Target, a ferrous iron transporter FeoA-like domain-containing protein from Clostridia: MQALSTAAPGKVYTIKWMFGLPEVLDIIRNCQIEEGSEIRVFEKFNGGLIIGNKHKRIAISDDAAARIQV

Starting nanobody, numbered sequentially along the chain: QVQLVESGGGLVQAGGSLRLSCAASGLALRDHNAAWFRRAPGKEREFVAAISWDGSFTYYADSVKGRFTISRDHAKNTVSLQMNSLRPEDTAVYYCAAVWKKLFILSIEPSDYRYWGQGTRVTVSA

The predicted pose of the binder on its target:
Amino acid sequence: MQALSTAAPGKVYTIKWMFGLPEVLDIIRNCQIEEGSEIRVFEKFNGGLIIGNKHKRIAISDDAAARIQV
Amino acid sequence: QVQLVESGGGLVQAGGSLRLSCAASGLALRDHNAAWFRRAPGKEREFVAAISWDGSFTYYADSVKGRFTISRDHAKNTVSLQMNSLRPEDTAVYYCAAVWKKLFILSIEPSDYRYWGQGTRVTVSA
């Protein structure tokens, strides 16, 4: 298990759990990023990651990614 | 009524620079994440750059990274795109877009943006 911020590009992960302030977690969940979801890491860039599923992709900051365990 | 108006487009030679500006009325950009998209003739809109509502988080498409800089000015209620080292493949209509702020997340898909400008044309000649 590792923080999403340390994930490798090109790989698919299953989100195990997330932590942080409830309102921040709700924002992340509203992007279909929640416990049990599969996500692909498309790219890592300075400051964040591009992640997504078969429907959409988003840029997520390193700070938010550190709060997501995969 | 909400309106985003782009300006600053035009004709420029390869290697040149342009600065695009997006002015908002009817909405406060300080409460919105903002982005630039572009559409070349015969192609779909593609993502160019995005900036978070507070300016702390930015993301650029690989094709423009290091050449383009997105910025915002809360006092003027604007978002700008500084385009340097322009290439013929940068020729497109550039669109400003905005969506209600989300912490730590920037949308990169056109369908995620609520408000759109009408576009400003940029032509880069060889």

All structures and binding outcomes here are computed predictions, and none has been measured in an experiment.

## Variant 1

The Phe57→Lys/Phe104→Tyr/Ile105→Leu change is predicted to hurt binding badly relative to the starting design. Originally, binder Phe57 rests against target Phe45, Ala59, Ile60 and Ser61, while binder Phe104 and Ile105 cover helical target residues including Val24, Ile27 and Ile28. The variant has no reliable pose. Putting a charge on a largely nonpolar patch may be costly, but no swap is isolated.

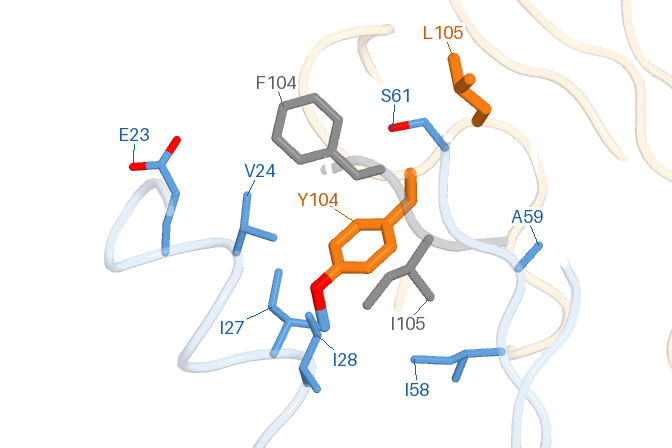
Phe104→Tyr/Ile105→Leu near target Val24, Ile27 and Ser61, with old side chains gray, new ones orange and target residues blue. Throughout, dashed lines are the polar contacts of just the one model drawn; a bond that most other predictions lack is treated as absent in the text.

## Variant 2

The binder with Tyr59→Arg/Leu103→Glu is a far weaker predicted hit than the running best. Binder Tyr59 hydrogen-bonds to target Glu43 and lies against Phe45, Ile50 and Ala59, while binder Leu103 touches target Ile27. Both swaps bring charge to hydrophobic contacts, a plausible penalty, though the new pose is too uncertain to interpret.

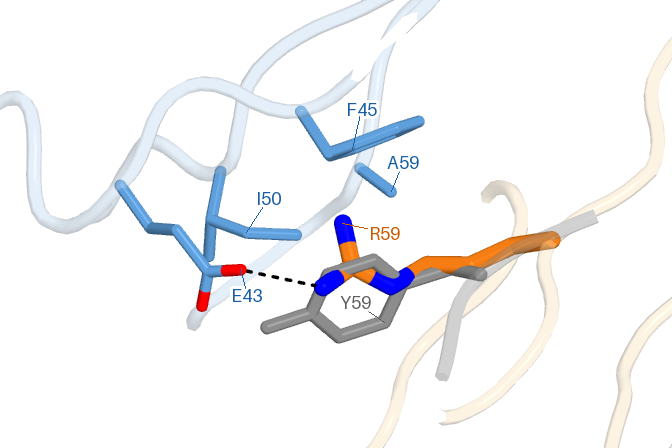
Tyr59→Arg beside target Glu43, Phe45, Ile50 and Ala59.

## Variant 3

For binding to the target, Ser56→Gly is predicted to be neutral. Neither residue makes a lasting target contact from this CDR2 position, which probably explains the tolerance. The starting design remains the running best.

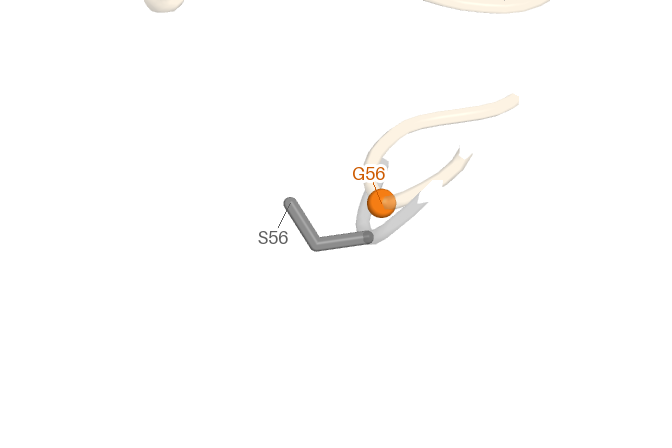
Ser56→Gly, with no target residue near enough to draw.

## Variant 4

In our computational screen, Phe57→Leu/Ser107→Phe is predicted to strengthen binding greatly. In CDR2, Leu57 keeps target Phe45 and Ser61, trading Ala59 and Ile60 for the loop residue Gly47. In CDR3, Ser107 has no stable partner, whereas Phe107 reaches target Ile27 and Ile58.

Covering this hydrophobic surface between helix and strand is a plausible source of the gain, although the swaps are not tested separately. Both carry forward into the new running best.

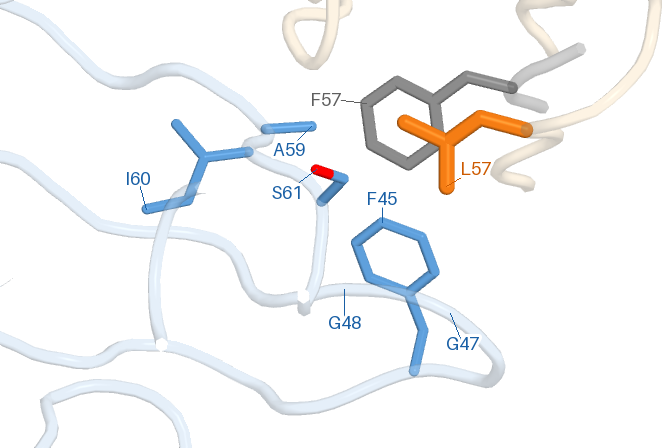
Phe57→Leu among target Phe45, Gly47, Ala59 and Ser61.

## Variant 5

Predicted affinity for the Leu57→Phe/Glu109→Tyr variant goes down. Binder Phe57 recovers its original contacts. Binder Tyr109 lies along target Lys56 and Arg57 but lacks the glutamate's hydrogen bond to the Arg57 backbone, and binder Ile108 leaves target Ile50. Either swap could be responsible, and the running best stands.

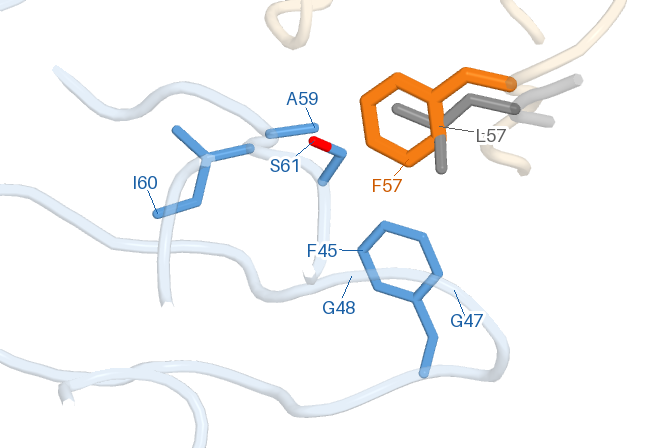
Leu57→Phe among target Phe45, Ala59, Ile60 and Ser61.

## Variant 6

The Leu106→Tyr change severely hurts predicted binding. Binder Leu106 forms a backbone-to-backbone hydrogen bond with Ala59 in a target strand. With tyrosine, the complex cannot be modelled confidently. The bulky ring may not fit where the two backbones come together.

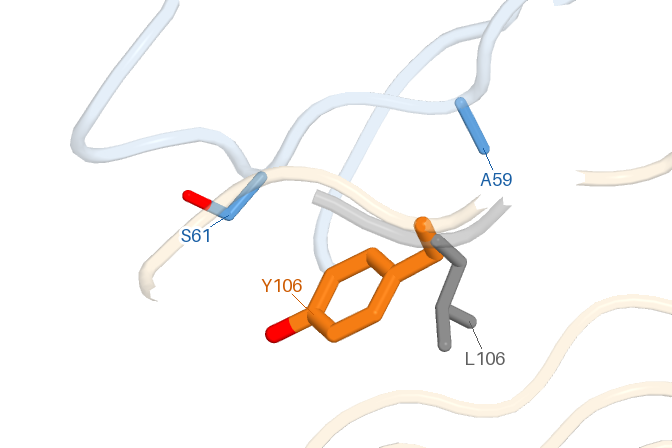
Leu106→Tyr next to target Ala59 and Ser61.

## Variant 7

The binder with Leu103→Pro is a predicted hit comparable to the running best. Leu103 in CDR3 only grazes target Leu21, Glu23 and Val24, while proline settles against Leu21 and Val24. The closer fit brings no clear benefit, and the swap is not kept.

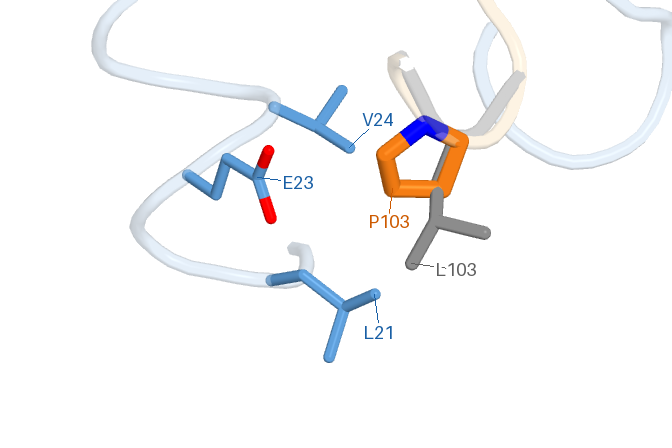
Leu103→Pro facing target Leu21, Glu23 and Val24.

## Variant 8

For binding to the target, Leu103→Tyr/Phe107→Trp is predicted to be strongly detrimental. Binder Tyr103 finds no steady partner. Binder Trp107 retains target Ile27 and Ile58 and adds Cys31 and Lys56, so the contacts do not readily explain the drop. One or both larger rings may strain the loop.

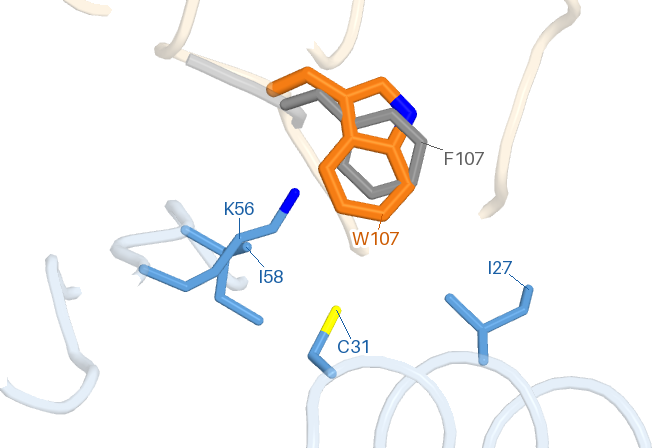
Phe107→Trp against target Ile27, Cys31, Lys56 and Ile58.

## Variant 9

Our screen predicts that Leu57→Lys/Phe107→Ile weakens binding sharply. In the running best, binder Leu57 meets target Phe45, and binder Phe107 spans target Ile27 and Ile58. No trustworthy pose emerges after the swaps. Both variants containing Lys57 fare poorly, hinting that its charge is unwelcome, but losing the ring at binder position 107 could also matter.

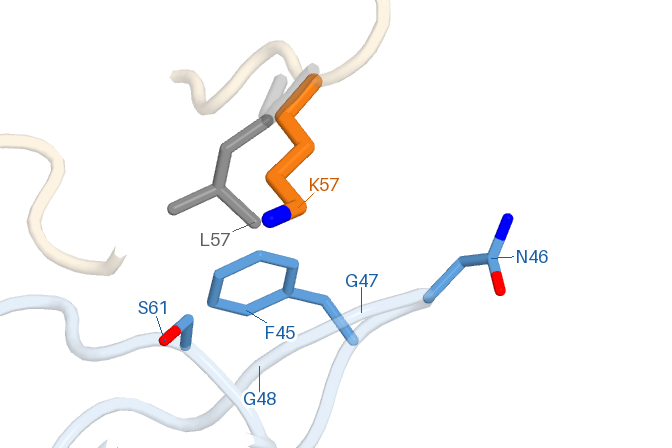
Leu57→Lys near target Phe45, Asn46, Gly47 and Ser61.

## Variant 10

Predicted affinity for the Phe104→Gly variant stays about the same. Glycine gives up the ring's contacts with target Ser61, Asp63 and Ala64 but preserves the backbone hydrogen bond to Ser61. Meanwhile, binder Ile105 gains target Ile28. The backbone appears to matter more than the side chain here. The running best is unchanged.

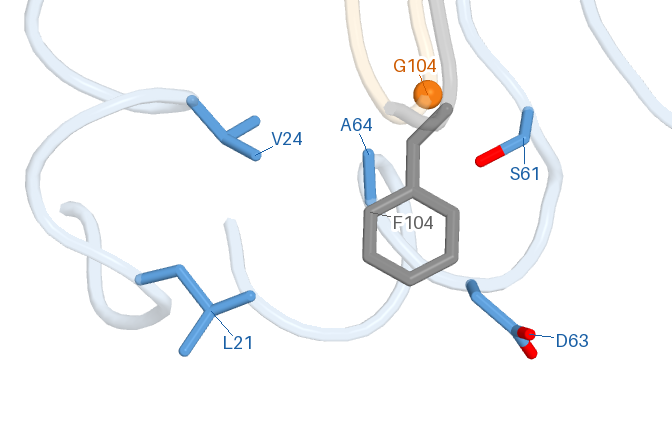
Phe104→Gly beside target Val24, Ser61, Asp63 and Ala64.

## Variant 11

The Ser111→Glu change is neutral for predicted binding. This CDR3 position has no persistent target contact before or after, so the added charge seems to find no partner. The swap is not retained.

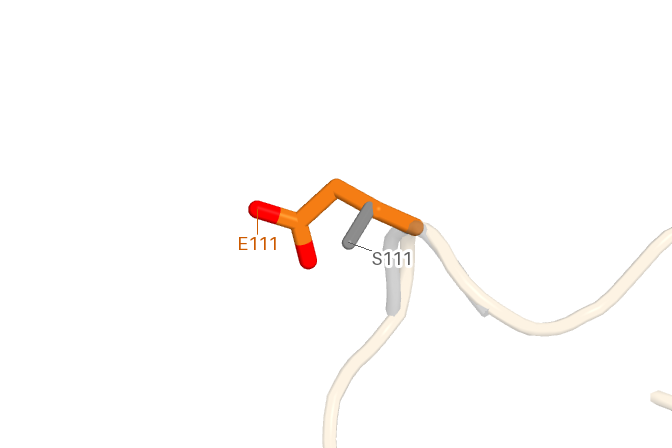
Ser111→Glu, with no target residue within drawing range.

## Variant 12

The binder with Leu106→Met is modelled as a hit on par with the running best, which it does not replace. Methionine preserves the backbone bond to target Ala59 and adds side-chain contact with Phe45 and Ala59, while binder Leu57 loses target Phe45. These changes may cancel. A flexible chain apparently fits where tyrosine does not.

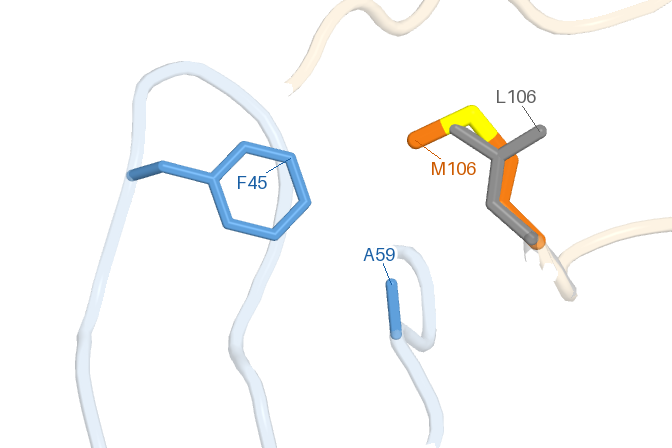
Leu106→Met alongside target Phe45 and Ala59.

## Variant 13

For binding to the target, Thr58→Ser/Leu103→Pro is computed to be neutral. Binder Thr58 brushes target Phe45 and Asn46, and serine brushes only Phe45. Binder Pro103 again sits closer than leucine, here against target Leu21, Glu23 and Val24. Both positions seem to tolerate modest changes, and the running best holds.

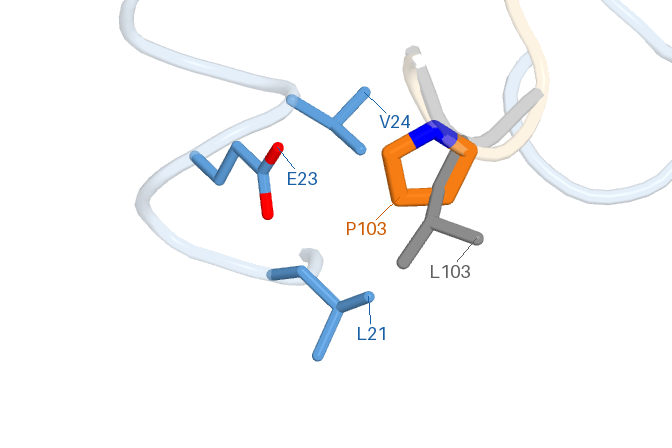
Leu103→Pro by target Leu21, Glu23 and Val24.

## Variant 14

In our computational screen, Leu103→Pro/Phe104→Gly/Glu109→Tyr is predicted to strengthen binding. Binder Pro103 meets target Val24, and binder Gly104 keeps the backbone bond to target Ser61. Binder Tyr109 lies along target Lys56 and Arg57, this time preserving the hydrogen bond to the Arg57 backbone. Elsewhere, binder Ile105 gains target Ile28, while binder Ile108 loses target Ile50.

The first two swaps are neutral alone, and Tyr109 also appears in the weaker variant 5, so the benefit may depend on the combination. Perhaps proline and glycine reshape CDR3 so that tyrosine sits better. All three carry forward into the new running best.

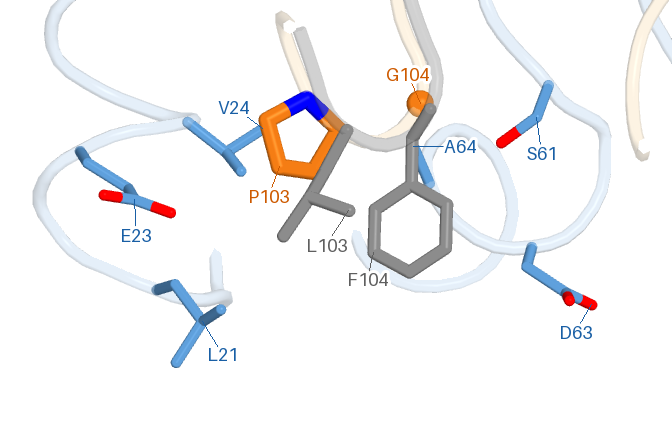
Leu103→Pro/Phe104→Gly near target Val24, Ser61, Asp63 and Ala64.

## Variant 15

Predicted affinity for the Gly104→Trp variant goes down steeply. Tryptophan keeps the backbone bond to target Ser61 and spreads over Leu21, Val24, Asp63, Ala64 and Arg67. Binder Lys102 gains a salt bridge to target Glu23, but binder Ile105 loses target Ile28. Since phenylalanine and glycine are comparable in variant 10, the still larger ring may exceed the room available in this version of the loop.

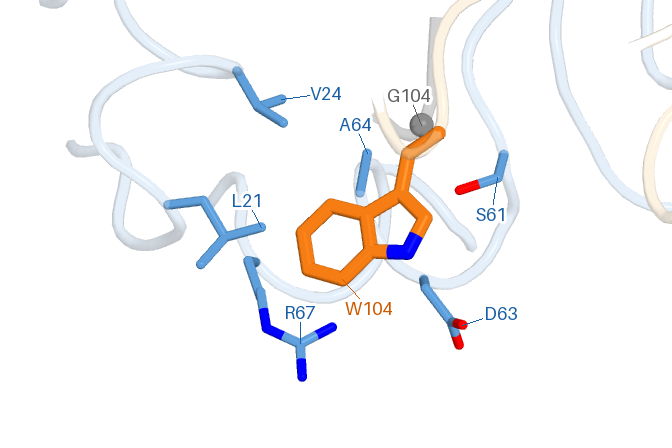
Gly104→Trp among target Leu21, Val24, Ser61, Ala64 and Arg67.

## Variant 16

The Lys102→Ser change helps predicted binding. Binder Lys102 leans on target Ile27, which serine only skims, and binder Ile105 gains contact with target Ile58. Removing a long, charged side chain from the edge of this hydrophobic patch may let CDR3 settle more closely. The swap is kept.

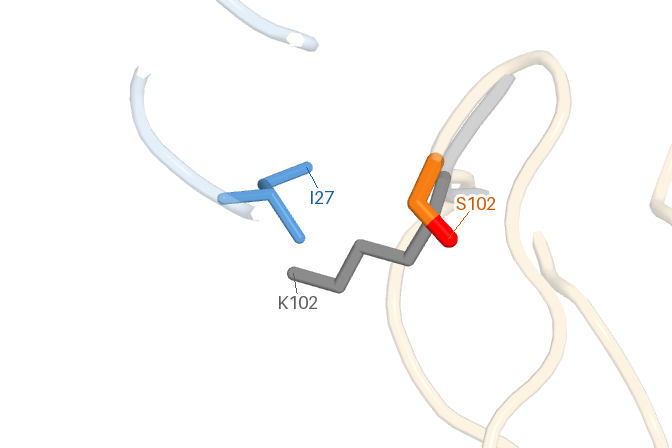
Lys102→Ser next to target Ile27.

## Final design

Variant 16 is the overall best, carrying Phe57→Leu/Lys102→Ser/Leu103→Pro/Phe104→Gly/Ser107→Phe/Glu109→Tyr. Its interface is modelled confidently, and its predicted binding is far better than that of the starting design.

Final sequence: QVQLVESGGGLVQAGGSLRLSCAASGLALRDHNAAWFRRAPGKEREFVAAISWDGSLTYYADSVKGRFTISRDHAKNTVSLQMNSLRPEDTAVYYCAAVWKSPGILFIYPSDYRYWGQGTRVTVSA

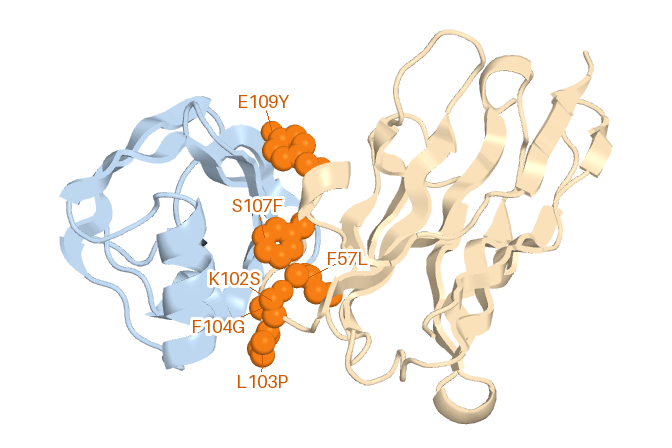
The final complex, with the target pale blue, the binder pale orange and side chains that differ from the start as orange spheres.

## What this target wants

The predictions favor a CDR3 whose backbone at positions 104 and 106 hydrogen-bonds to target Ser61 and Ala59, with hydrophobic binder Ile105 and Phe107 covering target Ile27, Ile28, Ile58 and Ile60. Leading into this segment, they favor a small serine at binder position 102, and Pro103 and Gly104 in combination with Tyr109. That tyrosine lies along target Lys56 and Arg57, while acidic binder Asp112 pairs with target Lys56. Binder position 106 accepts leucine or methionine.

In CDR2, the favored design sets nonpolar Leu57 and aromatic Tyr59 against target Phe45. Target Glu43 takes a hydrogen bond from binder Tyr59 and a salt bridge from the binder's framework Lys65. The swaps tried at binder positions 56, 58 and 111 make little difference.

The predictions argue most clearly against tryptophan at binder position 104 and tyrosine at 106. Binder Lys57, Arg59, Glu103, Tyr103, Trp107 and Ile107 are also suspect, though they appear only alongside other swaps. Extra contact alone is a poor guide, since both tryptophans touch more of the target and both appear in variants predicted to bind far worse.